# Fitting a nanobody to the helices of HypA

A lone arginine stands in a loop just past a helix of HypA, a bacterial hydrogenase maturation factor. It is the only positively charged side chain in the site we'll be looking at, which takes in two helices and nearby loops.

Here is the target: MHEMGIAQQLVTIALDAIPDDIENPRVEKMNLRIGKLAAVVAHSLSFCLEVITRNTPLEGAELIIDEVPVCLHCESCNHEWQTDTPAFGCPACKNGQVTMISGREIEISSIELADDQTIEK

And here is the starting nanobody: EVQLVESGGGVVQPGGSLRLSCAASGFTSRNLPMYWYRQAAGIERELIATIFPPKYPNYVDSVKGRFTISRDNSENTMYLQMNSLRAEDTGLYYCARPKDLLSLELYWGQGTLVTVSS

The two are predicted to dock like this:
Amino acid sequence: MHEMGIAQQLVTIALDAIPDDIENPRVEKMNLRIGKLAAVVAHSLSFCLEVITRNTPLEGAELIIDEVPVCLHCESCNHEWQTDTPAFGCPACKNGQVTMISGREIEISSIELADDQTIEK
Amino acid sequence: EVQLVESGGGVVQPGGSLRLSCAASGFTSRNLPMYWYRQAAGIERELIATIFPPKYPNYVDSVKGRFTISRDNSENTMYLQMNSLRAEDTGLYYCARPKDLLSLELYWGQGTLVTVSS
Repeated sequence: MHEMGIAQQLVTIALDAIPDDIENPRVEKMNLRIGKLAAVVAHSLSFCLEVITRNTPLEGAELIIDEVPVCLHCESCNHEWQTDTPAFGCPACKNGQVTMISGREIEISSIELADDQTIEK
Repeated sequence: EVQLVESGGGVVQPGGSLRLSCAASGFTSRNLPMYWYRQAAGIERELIATIFPPKYPNYVDSVKGRFTISRDNSENTMYLQMNSLRAEDTGLYYCARPKDLLSLELYWGQGTLVTVSS
């Protein structure tokens, strides 16, 4: 399953991000940025994360997904626009030199530790 | 170049135990997870256990409490201790790990056969 592989990757990155000096860490929230063109089904990803985070500091963490729109940039006239699908050719100047600025992200933007992990500070 | 080799499979009675090993060669990265998958006849491979670095094991419900994943200090060898084996545990057991942190592709072993029958 595509989402299981993504979930395994995200968990590895998230666990690596937990500060070493926190004893018995508990993660309350995982904030993700998922591009519209990343081909990720949110329900499938959430299920995979629930299964593979058991017995880790991520168990039970709330998953917050921010869907990132597809944004394109014209190399000729610097026009930028959003689209629901990959589009080709600049709508302003018709040039075919178009680059994608966003829309394929699969990232953790942040993790939030439970309050009892930060009480000592 | 890069190889994962499973061993320790065999024929065992229900309720018995087996210890599987996965030896990795050609690898230098120690910050990657390692996985055990199994495949029963006519079914797709299913993930059954993961060990996330540095020390976080995870199991699917069907094996939790019976199987234990572990990794040696060199992190070149992974183990799966299987206790209280059942007939439904019969299948090919594969170890796997990602090619690198940013890759969804896995290196796979060739598999070791576990048969649970009386």

Residues are numbered sequentially along each chain, with no antibody scheme, so that arginine is the target's R54. Every structure and binding effect here came from computation, and none from measurement. A script chose the mutations and made each on the current lead. At first that was the starting nanobody, which had no reliable predicted pose on HypA.

## The binder's CDR2

Trial 1 made N58Y in the binder, and it underperformed the starting design in silico. Neither molecule could be placed on the target with confidence, so contacts can't tell us why.

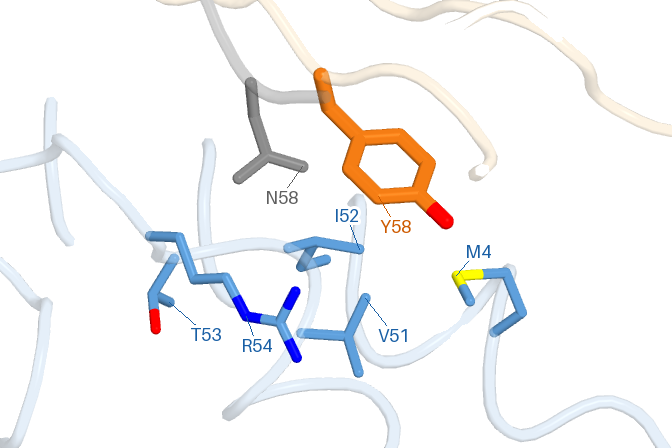
N58Y near target M4, V51, I52 and R54, with the old side chain in gray, the new in orange and target residues in blue. These views use one predicted model apiece and draw its polar contacts as dashes; the text follows the consensus of the predictions, so the two can differ.

Trial 2, T50F, gave a poorer predicted binder than the start. A small polar side chain became an aromatic one, but again there was no trustworthy interface to interpret.

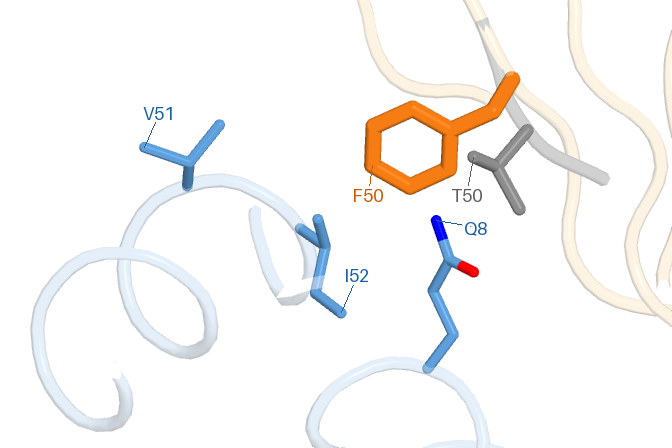
T50F with target Q8, V51 and I52.

In trial 3, F52W was predicted to strengthen binding greatly, and it became the current lead. Now we had a pose. The binder's W52 lay against target Q8, V11, T12 and L15 on the first helix, I52 on the second and T56 in the following loop. It also formed a hydrogen bond to the backbone of target I52.

Think about what tryptophan offers over phenylalanine. Its broader ring system can span more nonpolar surface, and its ring NH can donate a hydrogen bond. Both plausibly helped settle the binder across the helices, though this one swap couldn't separate them.

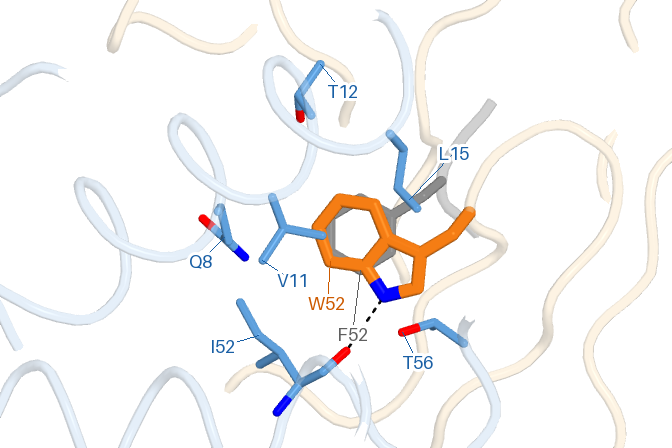
F52W among target Q8, V11, T12, L15, I52 and T56.

## Across the helices and the adjoining loop

Trial 4 added Y35L, in CDR1, to the W52 design, and the result was a far poorer predicted binder. The tyrosine had rested against target Q8, whereas the leucine variant had no dependable pose. A flat ring can lie along a glutamine side chain, and the shorter, branched leucine probably couldn't reproduce that fit.

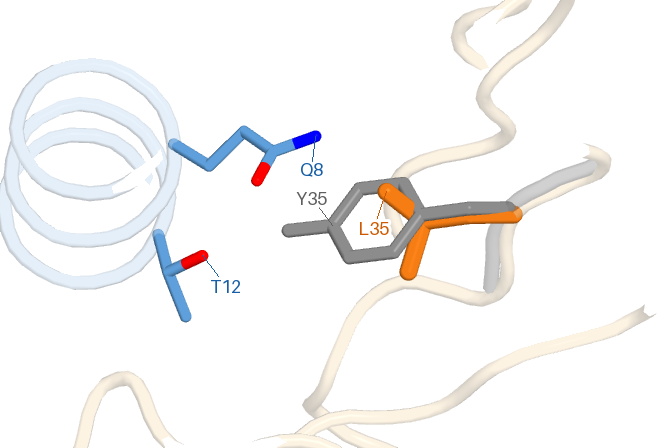
Y35L laid onto the earlier pose, with target Q8 and T12.

P33I, in trial 5, underperformed the current lead by a wide margin in silico. This CDR1 proline had sat against target T12, and with isoleucine the placement became uncertain. Both residues are nonpolar, so proline's compact shape or its restraint on the backbone may have been what counted.

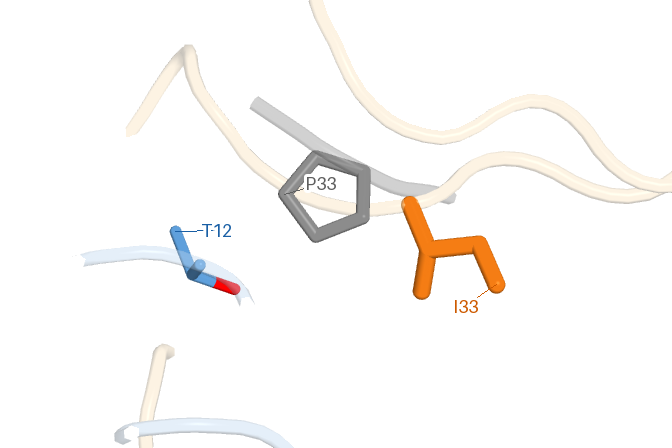
P33I beside target T12.

Trial 6 brought P54K, in CDR2, which was predicted to weaken binding sharply. The proline had made no consistent contact with HypA, yet the lysine variant lacked a clear pose. Contacts don't explain this one. Perhaps the proline shaped the loop that presented the binder's W52.

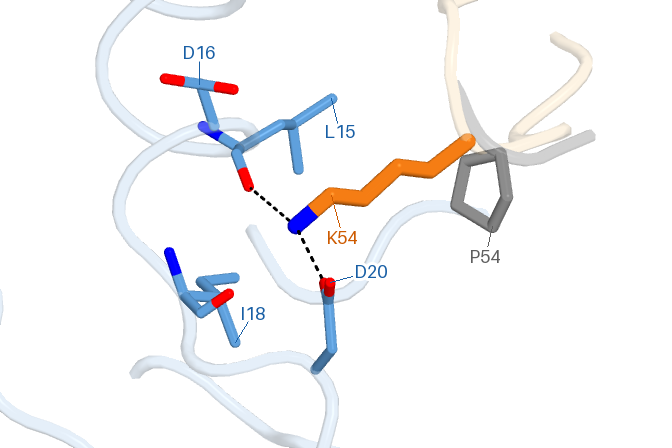
P54K with target L15, D16, I18 and D20.

Trial 7 returned to N58Y, now with W52 present, and produced a much poorer predicted binder. This time we could see what had been at stake. The binder's N58 had hydrogen-bonded to the backbone of target V51, I52 and R54, and had also leaned on I52. The end of a helix exposes backbone groups that a small amide can satisfy. Tyrosine, which left no convincing pose, presumably couldn't match that geometry.

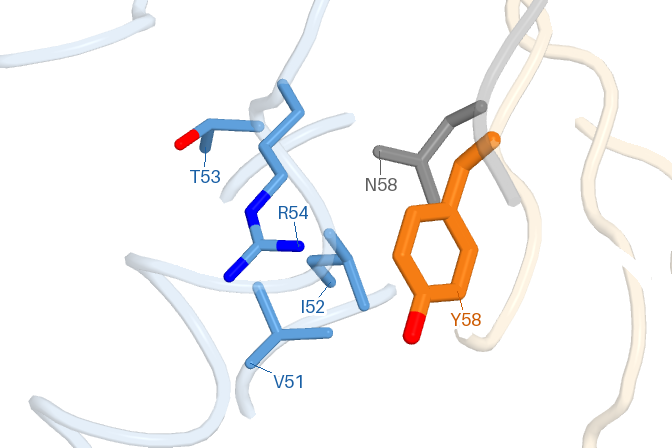
N58Y with target V51, I52, T53 and R54.

With L104G in trial 8, the design heavily underperformed in silico. This CDR3 leucine had touched target I6 and Q9, and without it the complex was poorly defined. Glycine removes the side chain and loosens the backbone, and either could have contributed.

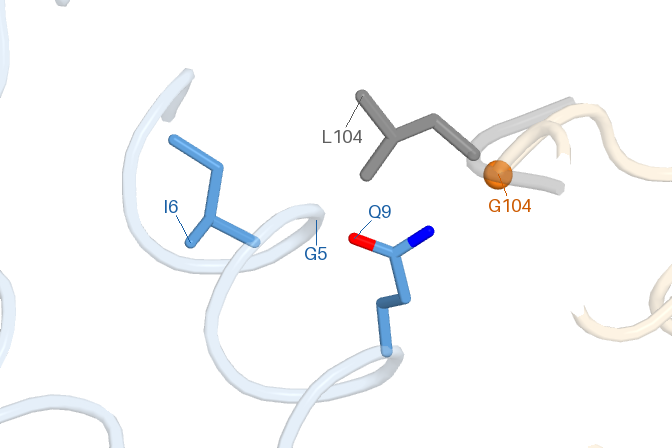
L104G superimposed on the earlier pose, with target G5, I6 and Q9.

Trial 9 was N58Q, and it was predicted to weaken binding greatly. Glutamine kept the amide and added just one methylene, yet the backbone bonds to target V51, I52 and R54 gave way to an unresolved pose. That suggests the amide had to sit at a particular distance from the binder's own backbone.

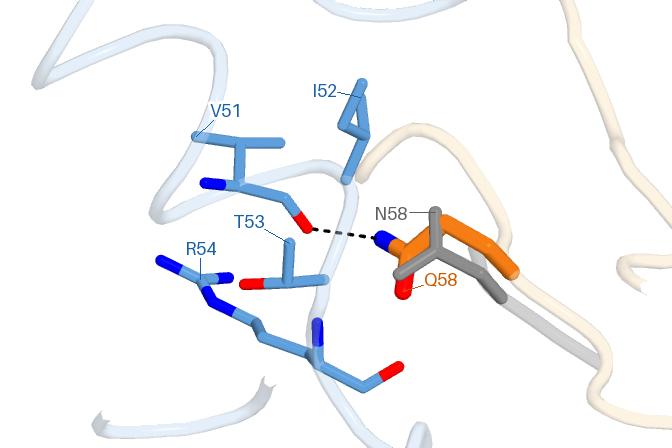
N58Q alongside target V51, I52, T53 and R54.

Y56A, in trial 10, made a far poorer predicted binder. The CDR2 tyrosine had covered target T56 and P57, in the loop after the second helix. Aromatic rings often sit well against proline, and alanine's methyl likely offered too little surface to substitute. The variant had no reliable placement.

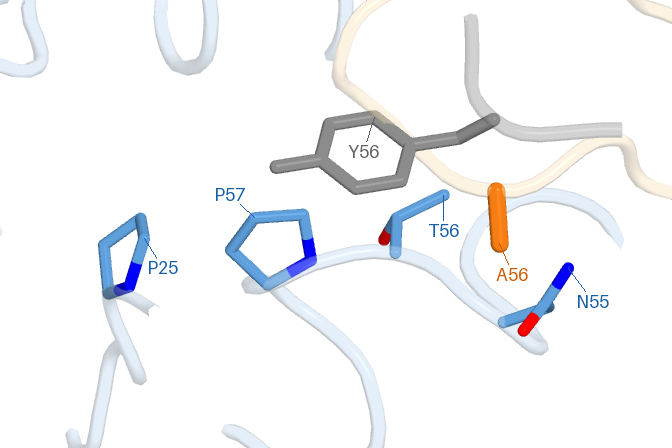
Y56A laid onto the earlier pose, with target P25, N55, T56 and P57.

In trial 11, P33S underperformed the current lead badly in silico. Here the binder shifted to a different pose. Where proline had met target T12, serine hydrogen-bonded to target D16 through both side chain and backbone. The binder's R30 gained bonds to the backbone of target D16 and I18, and the binder's L32 settled against D16.

But look at target Q8: it lost its packing with the binder's Y35 and W52, and its hydrogen bond with Y37. The new polar contacts apparently didn't repay those losses. As with isoleucine, the result fit the idea that proline helped hold CDR1 in register along the helix.

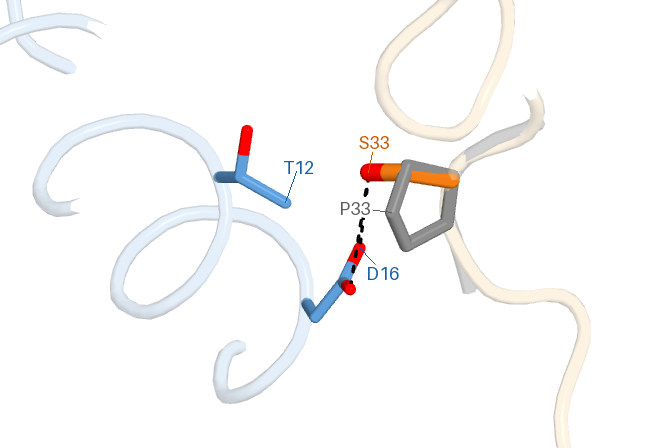
P33S with target T12 and D16, the old binder laid onto the new pose.

## CDR3 and the first helix

Trial 12 introduced L101S, which was predicted to weaken binding substantially. The binder's leucine had stretched across target T12, I13 and D16, neighbors on one helical face. Serine is short and polar, so it probably couldn't cover that surface, and no firm pose emerged.

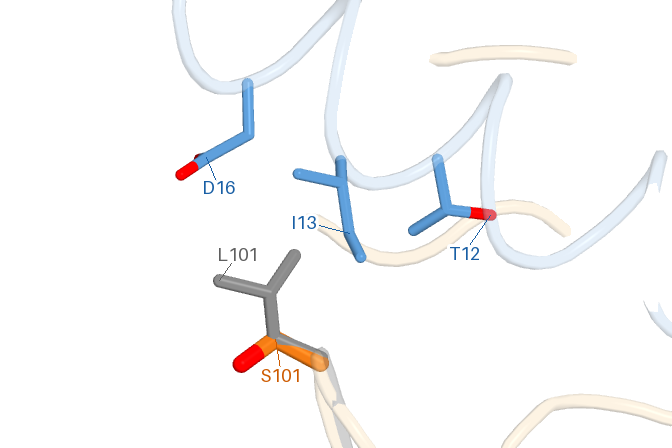
L101S superimposed on the earlier pose, with target T12, I13 and D16.

Trial 13 introduced S103N, which outperformed the current lead in silico and was carried forward alongside F52W. The serine had only grazed target Q9, and the asparagine made no persistent target contact at all. Around it, the packing changed. The binder's L104 picked up target I13, while its L101 lost target T12 and I13, and its W52 lost T12.

Those contacts don't readily explain the gain. Asparagine may have altered the preferred shape of CDR3, but that is conjecture.

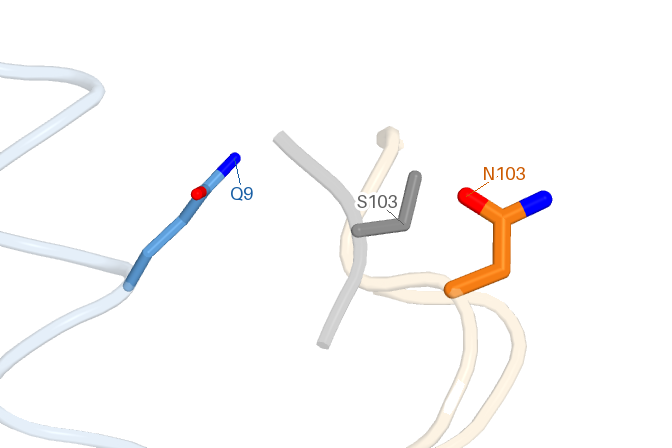
S103N with target Q9.

## CDR2 on either side of the helix pair

P53Q, in trial 14, left predicted binding about level with the current lead and was not kept. The binder's proline had just brushed target L15. Glutamine packed against L15 and hydrogen-bonded to the backbone of target T12. Why might extra contact bring no benefit? Possibly the cost of ordering a flexible side chain and stripping its water cancelled the gain.

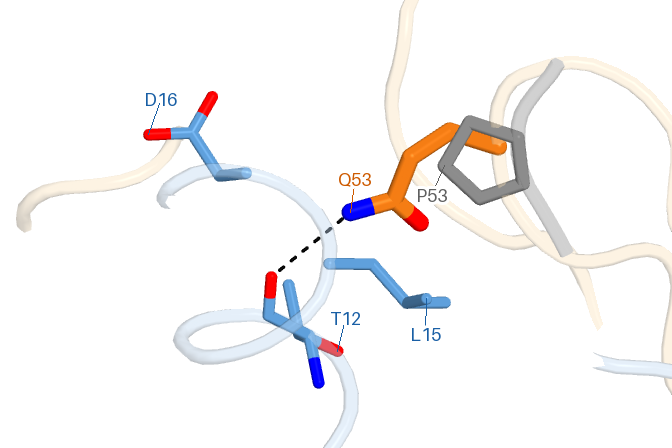
P53Q with target T12, L15 and D16.

Trial 15, N58M, yielded a much poorer predicted binder. Methionine's side chain can't donate hydrogen bonds to the backbone of target V51, I52 and R54, and the variant couldn't be placed with any certainty. Tyrosine, glutamine and methionine all reach farther than asparagine, so together they pointed to a need for a short polar group here.

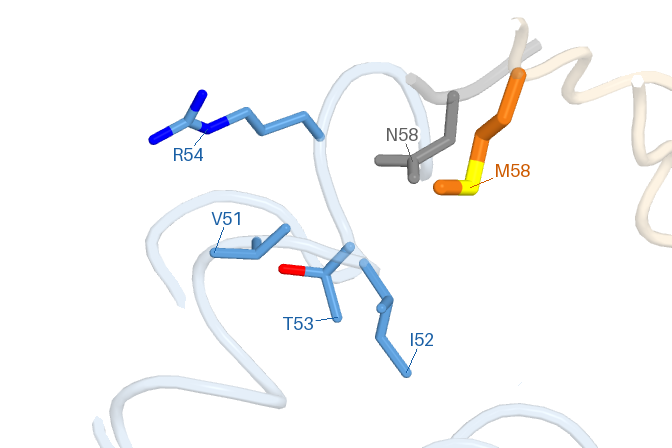
N58M near target V51, I52, T53 and R54.

In trial 16, P53Y was predicted to weaken binding severely. Proline's light touch on target L15 was replaced by no credible pose at all. Since glutamine had been tolerated, losing proline was unlikely to be the whole story. More probably, a rigid, bulky ring didn't fit where a flexible chain could.

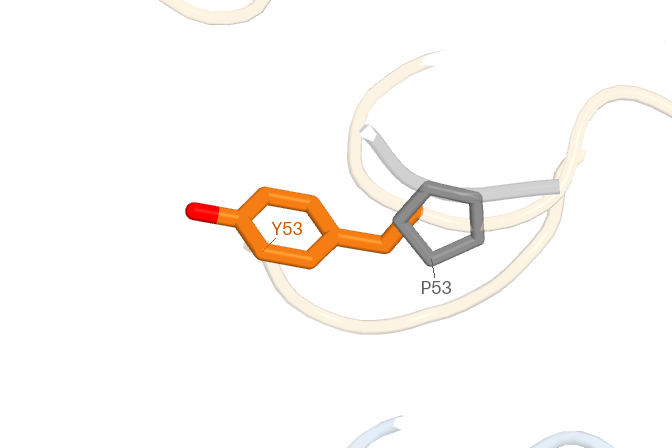
P53Y in close-up, with no target residues drawn.

## The CDR3 leucines

L101E, in trial 17, fell far short of the current lead in silico. By then the binder's L101 packed only against target D16, and the glutamate variant had no well-defined pose. Putting one carboxylate beside another could have caused repulsion. But uncharged serine had also fared badly here, so the loss of leucine's nonpolar bulk may have been the common cause.

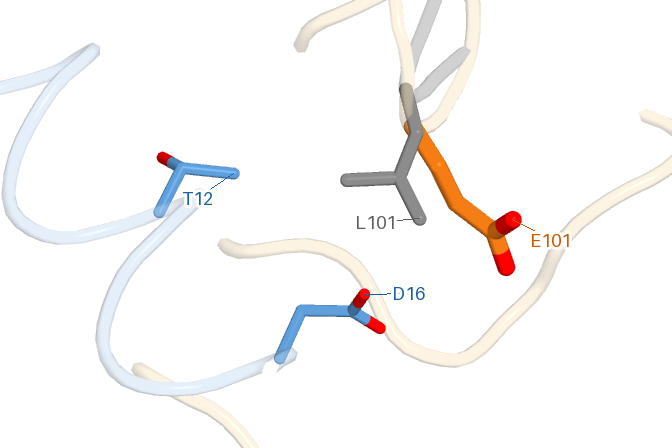
L101E laid onto the earlier pose, with target T12 and D16.

Trial 18 made L104Q, and the design was a far poorer predicted binder. The leucine had lain against target Q9 and I13, and with glutamine the pose became doubtful. Glycine had removed this side chain, while glutamine kept a similar size but made it polar. Taken together, they suggested that the position needed hydrophobic surface.

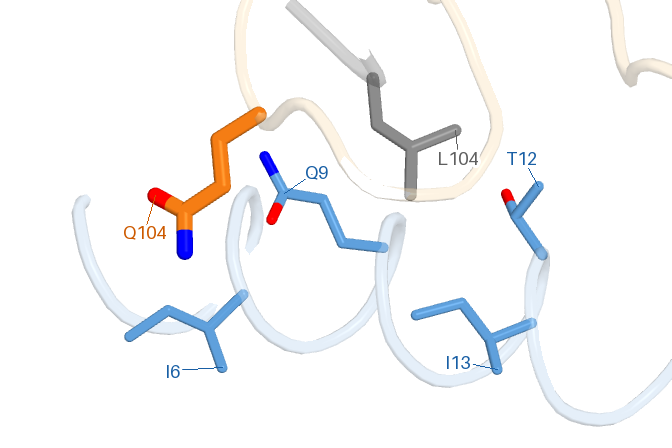
L104Q superimposed on the earlier pose, with target I6, Q9, T12 and I13.

## The whole interface

The best design overall was F52W+S103N. It far outperformed the start in silico, although its predicted interface carried only moderate confidence.

Here is its sequence: EVQLVESGGGVVQPGGSLRLSCAASGFTSRNLPMYWYRQAAGIERELIATIWPPKYPNYVDSVKGRFTISRDNSENTMYLQMNSLRAEDTGLYYCARPKDLLNLELYWGQGTLVTVSS

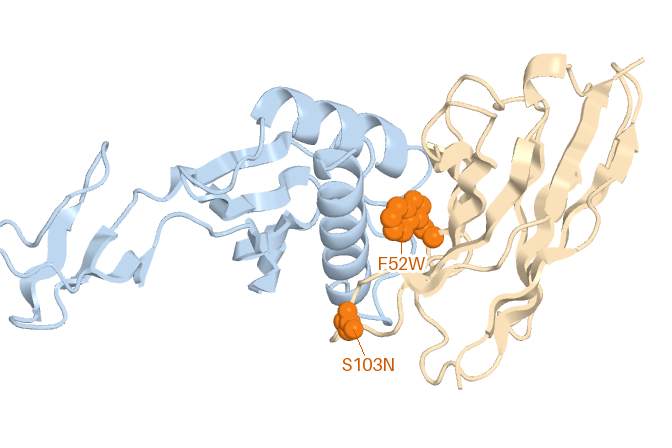
The whole final complex, with the target in pale blue, the binder in pale orange and the F52W+S103N side chains as orange spheres.

So what did this target want? The predictions favored a tryptophan at binder position 52, bridging the helices and bonding to the target's backbone. Nearby, they favored asparagine at 58 for the end of the second helix, and tyrosine at 56 for the loop beyond it. Along the first helix, they preferred the binder's compact P33, aromatic Y35 and nonpolar L101 and L104. They also preferred proline over lysine at 54 and asparagine over serine at 103, though neither preferred residue held a steady contact.

The binder's framework took part in the model too. Y37 hydrogen-bonded to target Q8, L47 met target M4, and D61 formed a salt bridge with our arginine, target R54. None of these was mutated, so their importance went untested.

As for what to avoid, the predictions argued against longer side chains at binder position 58, a bulky ring at 53, replacing the proline at 33, trimming the tyrosines at 35 and 56, and making 101 or 104 tiny or polar. They favored a close aromatic and aliphatic fit over the helices, with hydrogen-bond donors placed precisely at the target's exposed backbone.